# Fitting a helical minibinder to a Coxiella cyclase domain

How can a helix cover greasy side chains on a protein surface while satisfying the charges and backbone groups around them? That is the problem posed by this site on an adenylate/guanylate cyclase domain-containing protein from Coxiella burnetii. All structures and binding effects described here come from computation, not experiment.

Target sequence: MDKESILAVNFGDSIVKKMTVMFIHFKISYENNNTDAHSHQFTIYNETVRSIEKIINQYHGAIDKFMRDGVLSLFNYPNVMAVKAALEISSFFNREALKKDISVDIALHGGDVMFGMVGEANRLEGTVIGDTVNLCARLLNYNETYKSPVLISESLKQHVDLDQANITARYLDEVTPKGITTPVRIYAVQTG

Starting binder, 64 residues: DEEEVLELFKEVAEKAKNPEVIRILEKIFLILIEVPSEPPENYDERLRKIRRRLKILLIIAEDD

Backbone model:
């Protein structure tokens, strides 16, 4: 039993499991904060979240939490369906004319994730935590740099059959995100 | 709603083999059977959070 599994047991009711993590980040272009602009942005946000949730559910993923500018979700590991979900989400926002004021960047990474229950029972703040989740969040810093809306890490790339799923992966770089000590290879993915 | 949450709970319970998953389900069950004398104002939000947690547990349980 490795050291991280022992630490997870020591944190009360928690589970350590290899999972595919998907972080989604919204980029909203609006600068105006008058009442009309805020109502429009709120409508776009709600439509965005509903569309993302529908796609994630269709691919048998689960949302951990919604954030002001993003979504954290989980799939089993390894799972090419997580990559397919990410590509469908990215394609959806590229096709929608009404969504041209918002764009989406997505990063996927696989590894050990701790799911635990914290706080009082009526405030079940069960959440996923750990280095895998933090690393996946940091990968979102590279989508704009490489002009690639969907990124996956080596840990996912080497364990899924992208060719059979009609997905092309292009090696981008080996990066060491802020706060991470181990370099991570990243790939851009696209249909076809 | 409550019916969707209970059905999801049953599905996870049927598939759960891992003791850690079972212990977490037992805590969720206690929350679900606790009927407050007055419904809390954010009861619907709590149900949505429970549903998301059960979906994560379902993924974990199916992979066992």
């Amino acid at each position: 039993m490795d050291k991280e599994s022992i630490l997870a047991v020591n944190f009360g009711d928690s589970i350590v499991k290899k999972m595919t993590v998907m972080f989604i980040h919204f980029k909203i272009s609006y600068e105006n904060n008058n009442t009309d602009a805020h109502s429009h942005q709120f409508t776009i946000y709600n439509e965005t979240v509903r569309s993302i949730e529908k796609i994630i559910n269709q691919y048998h993923g689960a949302i951990d939490k919604f954030m002001r500018d993003g979504v954290l979700s989980l799939f089993n590991y390894p799972n090419v369906m997580a990559v397919k979900a990410a590509l469908e989400i990215s394609s959806f926002f590229n096709r929608e004319a009404l969504k041209k004021d918002i764009s989406v960047d997505i990063a996927l990474h696989g590894g050990d994730v701790m799911f635990g229950m914290v706080g009082e029972a009526n405030r079940l703040e069960g959440t996923v935590i750990g280095d895998t989740v933090n690393l996946c969040a940091r990968l979102l810093n590279y989508n704009e740099t490489y002009k690639s809306p969907v990124l996956i890490s080596e840990s996912l790339k080497q364990h899924v059959d992208l060719d059979q799923a009609n997905i092309t992966a292009r090696y981008l770089d080996e990066v060491t995100p802020k706060g991470i000590t181990t370099p991570v290879r990243i790939y851009a993915v696209q249909t076809g | 709603d409550e019916e969707e949450v209970l059905e999801l709970f049953k599905e996870v319970a049927e598939k759960a083999k891992n003791p850690e998953v079972i212990r977490i389900l037992e805590k969720i069950f206690l929350i679900l059977i606790e009927v407050p004398s007055e419904p809390p104002e954010n009861y619907d939000e709590r149900l949505r959070k429970i549903r998301r947690r059960l979906k994560i547990l379902l993924i974990i349980a199916e992979d066992d």

The binder's second and third helices lie against target strands bearing nonpolar I15, M19, L74, F115 and M117, alongside charged D13, K17 and D64. Each round makes several binder substitutions in the baseline, the best design so far.

## Round 1: K55F/I60F/D63W/D64W

The modeled complex suggests that K55F/I60F/D63W/D64W greatly loosens binding. Binder D63 and D64 both give up salt bridges to target K17, and F55 cannot keep the lysine's hydrogen bond to target N57. Binder F60 leaves target I15 and reaches L74, F75 and N76. The aromatic rings all find contacts, but these apparently fail to repay the lost polar pairing and disturbed packing. The starting design remains the baseline.

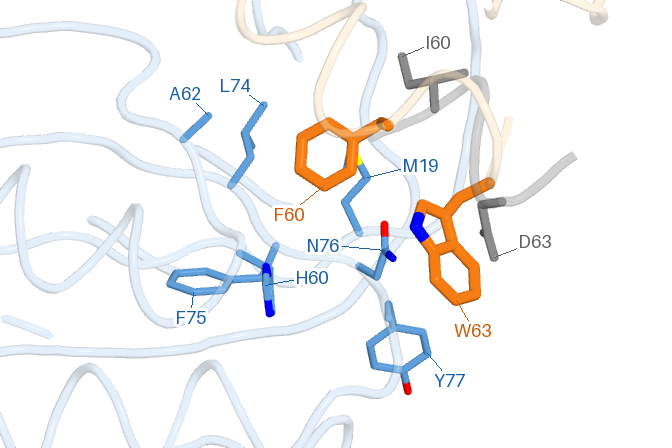
I60F and D63W near target M19, L74, F75 and N76, with old side chains gray, new ones orange and target residues blue. In every panel, a dashed line is a polar contact in that particular model; the description keeps to bonds found in a majority of the models.

## Round 2: I22K/P36V/D63N

Once I22K/P36V/D63N is made, the predicted interaction is strengthened. Binder N63 trades the aspartate's salt bridge for a backbone hydrogen bond with target K17, and also hydrogen-bonds to target N76. A neutral amide, both donor and acceptor, plausibly suits this polar edge. Positions 22 and 36 make no lasting target contact, though replacing proline could help the helix, so the credit cannot be assigned. This design becomes the baseline.

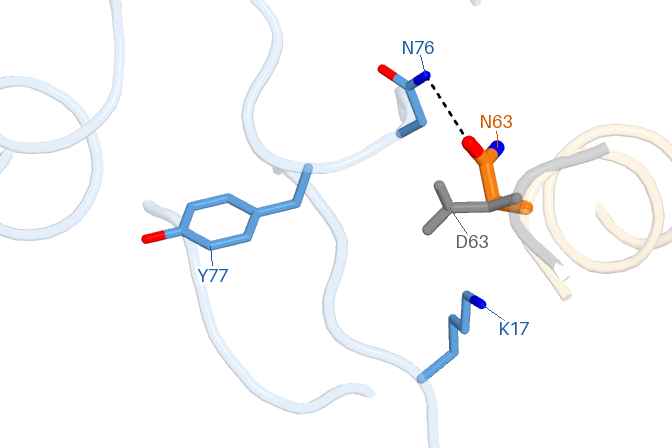
D63N beside target K17, N76 and Y77.

## Round 3: I24T/R51M/L57H/I60L

For I24T/R51M/L57H/I60L, the computed comparison with the baseline reads far worse. Binder I24 spans target D13, S14, I15, F115 and M117, whereas the smaller, polar threonine holds none of them. Binder H57 loses target F115, L60 loses target M19, and M51 drops a marginal contact with target E53. Stripping nonpolar cover from the center probably explains the decline, and the set is discarded.

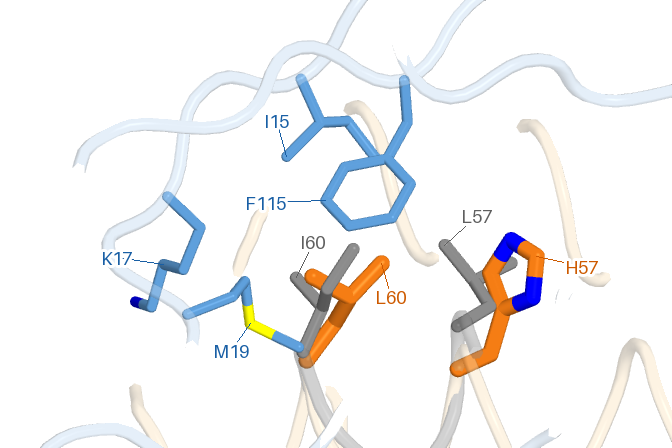
I60L and L57H with target I15, K17, M19 and F115.

## Round 4: N18S/K49R/R52L/I60L

Predicted affinity is compromised by N18S/K49R/R52L/I60L, so the baseline stands. Binder R49 preserves the salt bridge to target E125, S18 loses only a glancing contact, and L60 this time keeps all the isoleucine's partners. The shorter L52 retains target I63 but misses F66, and binder N63 stops packing against target N76. Those losses may matter, as may leucine's different shape at position 60.

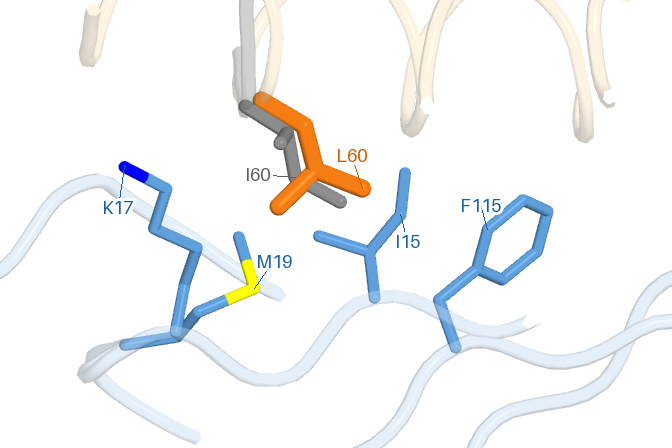
I60L among target I15, K17, M19 and F115.

## Round 5: E20Q/V21I/R23K/R52Q

The E20Q/V21I/R23K/R52Q variant is expected to bind about as well as the baseline and is not adopted. Binder Q20 hydrogen-bonds to the backbone of target S14, and both Q20 and I21 rest on target I15. Meanwhile, K23 lacks the arginine's salt bridge to target D13, and Q52 only grazes target I63, D64 and F66. Gains and losses may cancel, but arginine at 52 is evidently not indispensable.

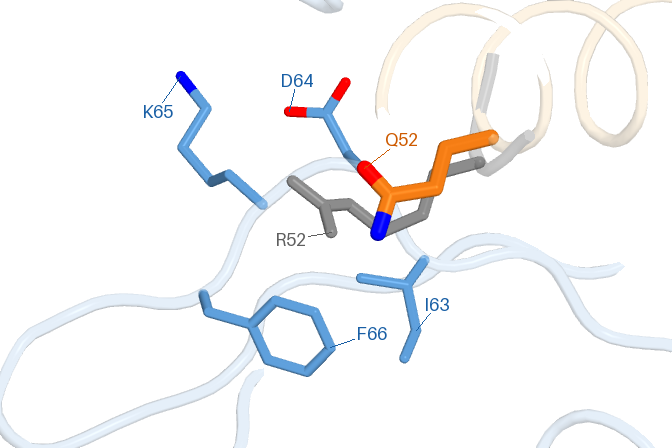
R52Q near target I63, D64, K65 and F66.

## Round 6: E20M/E34S/K55S/I56V

Modeling suggests that E20M/E34S/K55S/I56V leaves binding essentially unchanged, and the baseline stays. Binder M20 spreads across target D13, S14 and I15, while S55 loses the hydrogen bond to target N57. One carbon smaller than isoleucine, V56 releases target D64 but keeps L74 and F115, perhaps the more useful partners. Position 34 remains peripheral.

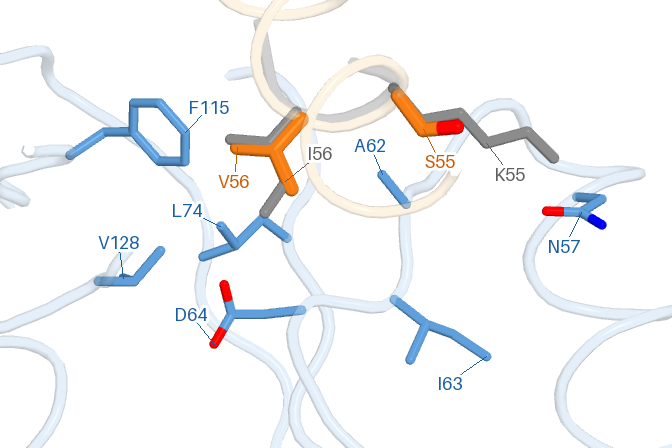
I56V and K55S with target N57, A62, D64, L74 and F115.

## Round 7: K27L/I31E/E34R

With K27L/I31E/E34R in place, the modeled interaction is preserved at about the baseline level. Binder L27 exchanges a salt bridge to target D13 for packing on D13 and L124, while keeping M117. Binder E31 largely withdraws from target L124, and R34 hydrogen-bonds to the backbone of target N122. This rim seems to accept either polar or nonpolar solutions. Nothing carries forward.

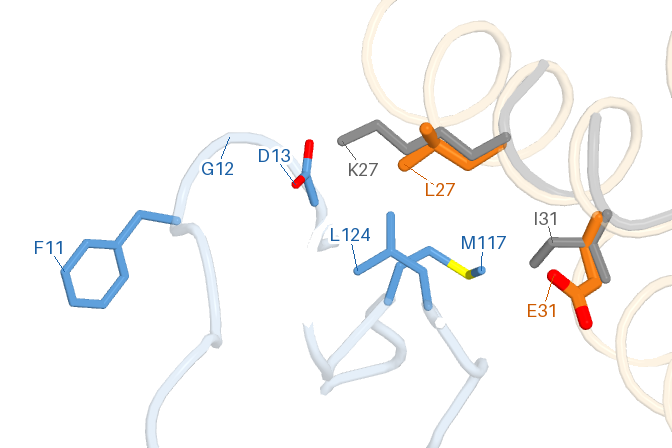
K27L and I31E near target D13, M117 and L124.

## Round 8: E20N/I31E/E34R

E20N/I31E/E34R computes as roughly equivalent to the baseline, which is retained. Binder E31 and R34 repeat their behavior, now with K27 intact, suggesting that packing on target L124 is replaceable. Binder N20 merely brushes target G12 and S14, so its amide has no steady partner here.

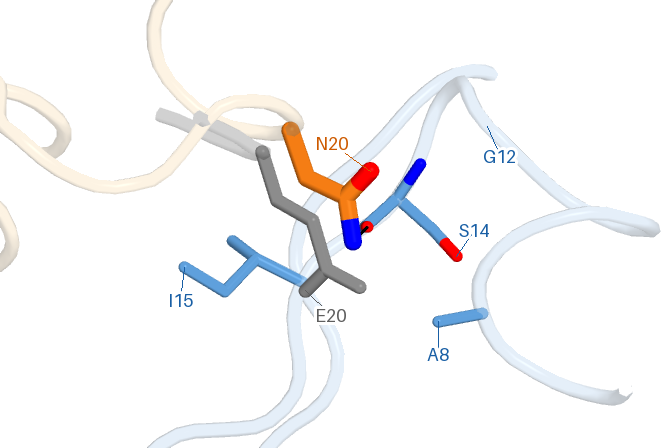
E20N beside target A8, G12, S14 and I15.

## Round 9: R23Y/I28L/R52L/R53H

Under R23Y/I28L/R52L/R53H, predicted affinity falls and the baseline holds. Binder Y23 loses the salt bridge to target D13. Binder H53 keeps target F115 and the backbone hydrogen bond to G126, but loses the salt bridge and hydrogen bond to target D64. L28 still meets target M117, while L52 again misses target F66. Removing three arginines together may cost more than these replacements return.

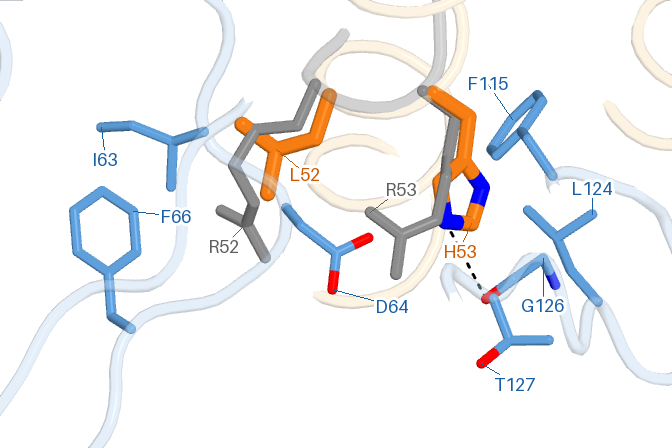
R53H and R52L with target I63, D64, F66, F115 and G126.

## Round 10: K27M/E34Q/R52I/R53M

The K27M/E34Q/R52I/R53M variant is predicted to bind worse and is set aside. Binder M27 broadens its packing but loses the salt bridge to target D13, I52 shifts from target I63 and F66 to D64, and Q34 stays marginal. Binder M53 packs widely, yet cannot donate hydrogen bonds to target D64 or G126. Covering polar groups without satisfying them is a plausible cost.

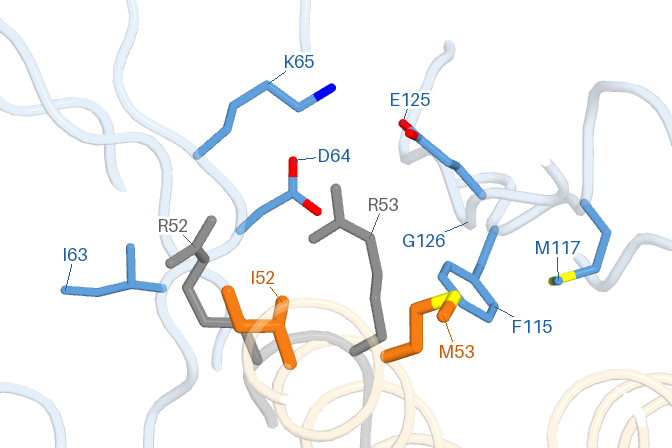
R53M and R52I near target I63, D64, F115, E125 and G126.

## Round 11: V5I/E20N/P40G/R53Q

The model suggests that V5I/E20N/P40G/R53Q tightens binding. Binder Q53 gives up target D64 and F115, but keeps the hydrogen bond to the G126 backbone and packs against E125. The arginine's salt bridge is therefore dispensable in this setting. Binder N20 now hydrogen-bonds to the backbone of target S14, unlike in round 8. I5 and G40 have no stable target contacts, although indirect effects are possible. All four substitutions enter the baseline, with none individually credited.

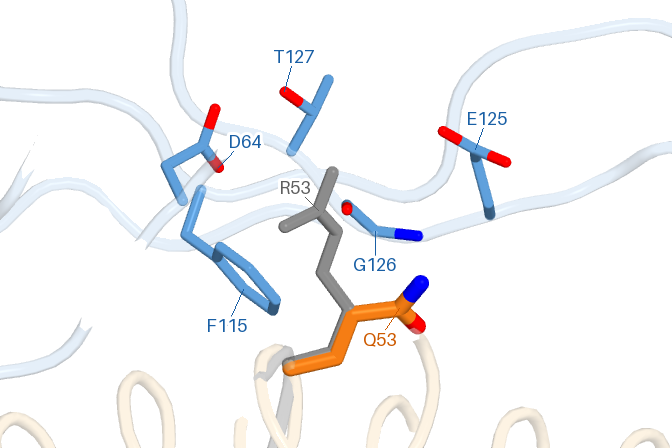
R53Q with target D64, F115, E125, G126 and T127.

## Round 12: K27R/Q53M/I59G/D64G

Once K27R/Q53M/I59G/D64G is introduced, the computed interaction is severely undermined. Binder I59 touches target M19, G61, A62, F75 and N76, and glycine vacates nearly all that surface while also favoring helix less. Binder G64 trades its salt bridge to target K17 for a backbone hydrogen bond, and M53 loses the hydrogen bond to target G126. R27 keeps the lysine's contacts. The gap at 59 is a likely contributor, and the set is dropped.

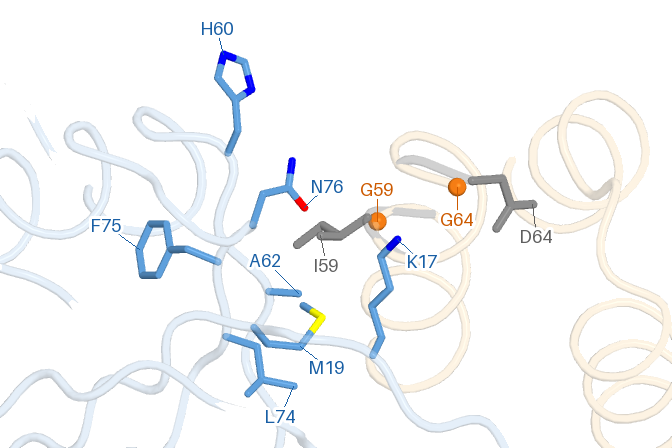
I59G and D64G near target K17, M19, A62, F75 and N76.

## Round 13: R51E/I56V/L57M/N63L

Against the baseline, R51E/I56V/L57M/N63L comes out worse in the prediction and is not kept. Binder L63 loses the backbone hydrogen bond with target K17 and the contact with N76, while binder R23 loses its salt bridge to target D13. M57 still covers target F115, and E51 sits clear of the target. V56 behaves as in round 6, where it was tolerated, so suspicion leans toward the lost polar contacts.

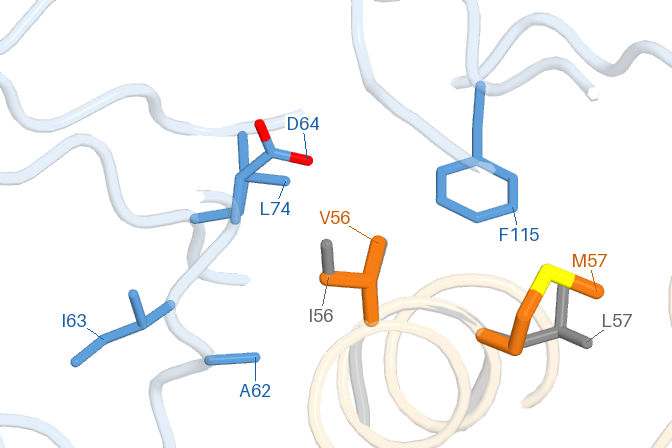
I56V and L57M with target A62, D64, L74 and F115.

## Round 14: N18D/I24A/I60V

Expected affinity drops sharply with N18D/I24A/I60V, leaving the baseline in place. Binder A24 scarcely reaches target F115 and abandons the isoleucine's other partners. Binder V60 loses target I15 and F115, N63 loses its hydrogen bond with target K17, and D18 stays marginal. Shrinking both isoleucines probably leaves their shared hydrophobic patch underfilled.

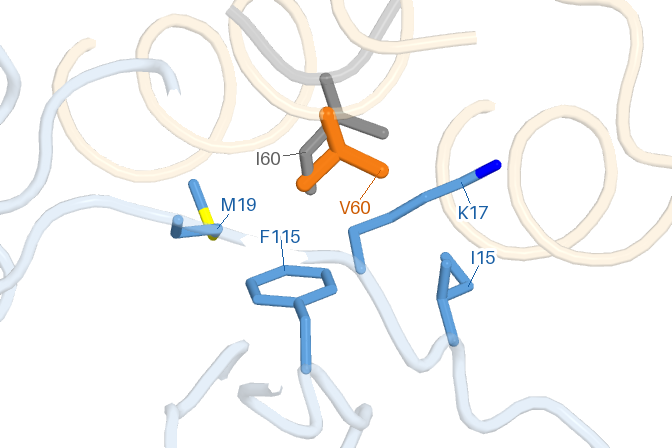
I60V among target I15, K17, M19 and F115.

## Round 15: N18L/I24L/R51E/K55R

The N18L/I24L/R51E/K55R variant binds about as well as the baseline in the model and does not replace it. Binder L24 retains all the isoleucine's partners. Alongside the threonine and alanine variants, this suggests that nonpolar volume matters more than branching at 24. Binder L18 and R55 touch the target only lightly, and E51 has no steady contact.

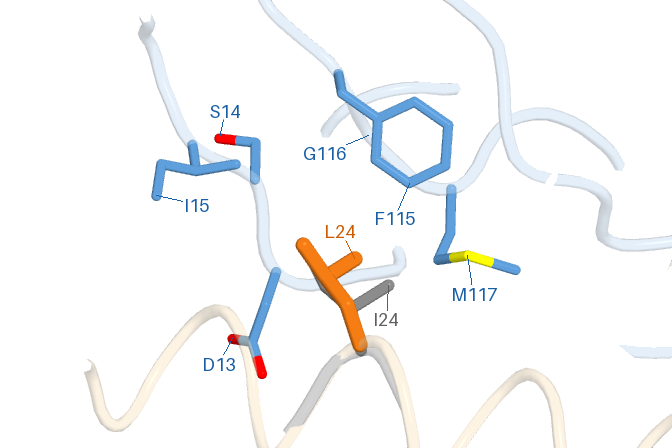
I24L with target D13, S14, I15, F115 and M117.

## What this target wants

The best design comes from round 11. It carries V5I/E20N/I22K/P36V/P40G/R53Q/D63N and is predicted to bind far better than the start, with a confidently modeled interface.

Final binder: DEEEILELFKEVAEKAKNPNVKRILEKIFLILIEVVSEPGENYDERLRKIRRQLKILLIIAEND

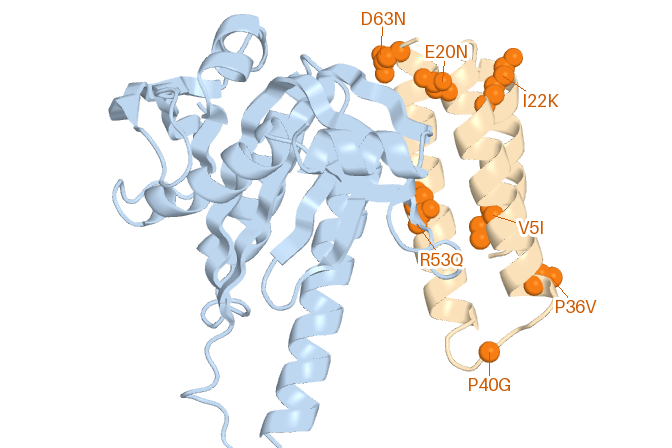
The whole final complex, with the target pale blue, the binder pale orange and side chains that differ from the start as orange spheres.

The predictions favor a well-filled aliphatic center, though every inference rests on grouped substitutions. Binder position 24 suits isoleucine or leucine over target I15, F115 and M117. Positions 56 and 57 cover target F115, with valine tolerated at 56 in one setting. Isoleucines at 59 and 60 cover the region around target M19, and every variant replacing either fares worse.

Around that center, the predictions favor polar partners: binder N20 at the target S14 backbone, Q53 at the G126 backbone, N63 at K17 and N76, and D64 at K17. Basic residues at binder positions 23, 27 and 49 complement target D13 and E125, although those at 23 and 27 can each be traded. Positions 20, 31, 34 and 55 appear permissive.

The predictions argue against shrinking the central side chains, crowding the third helix's end with aromatics, and placing purely nonpolar residues at binder positions 52, 53 or 63.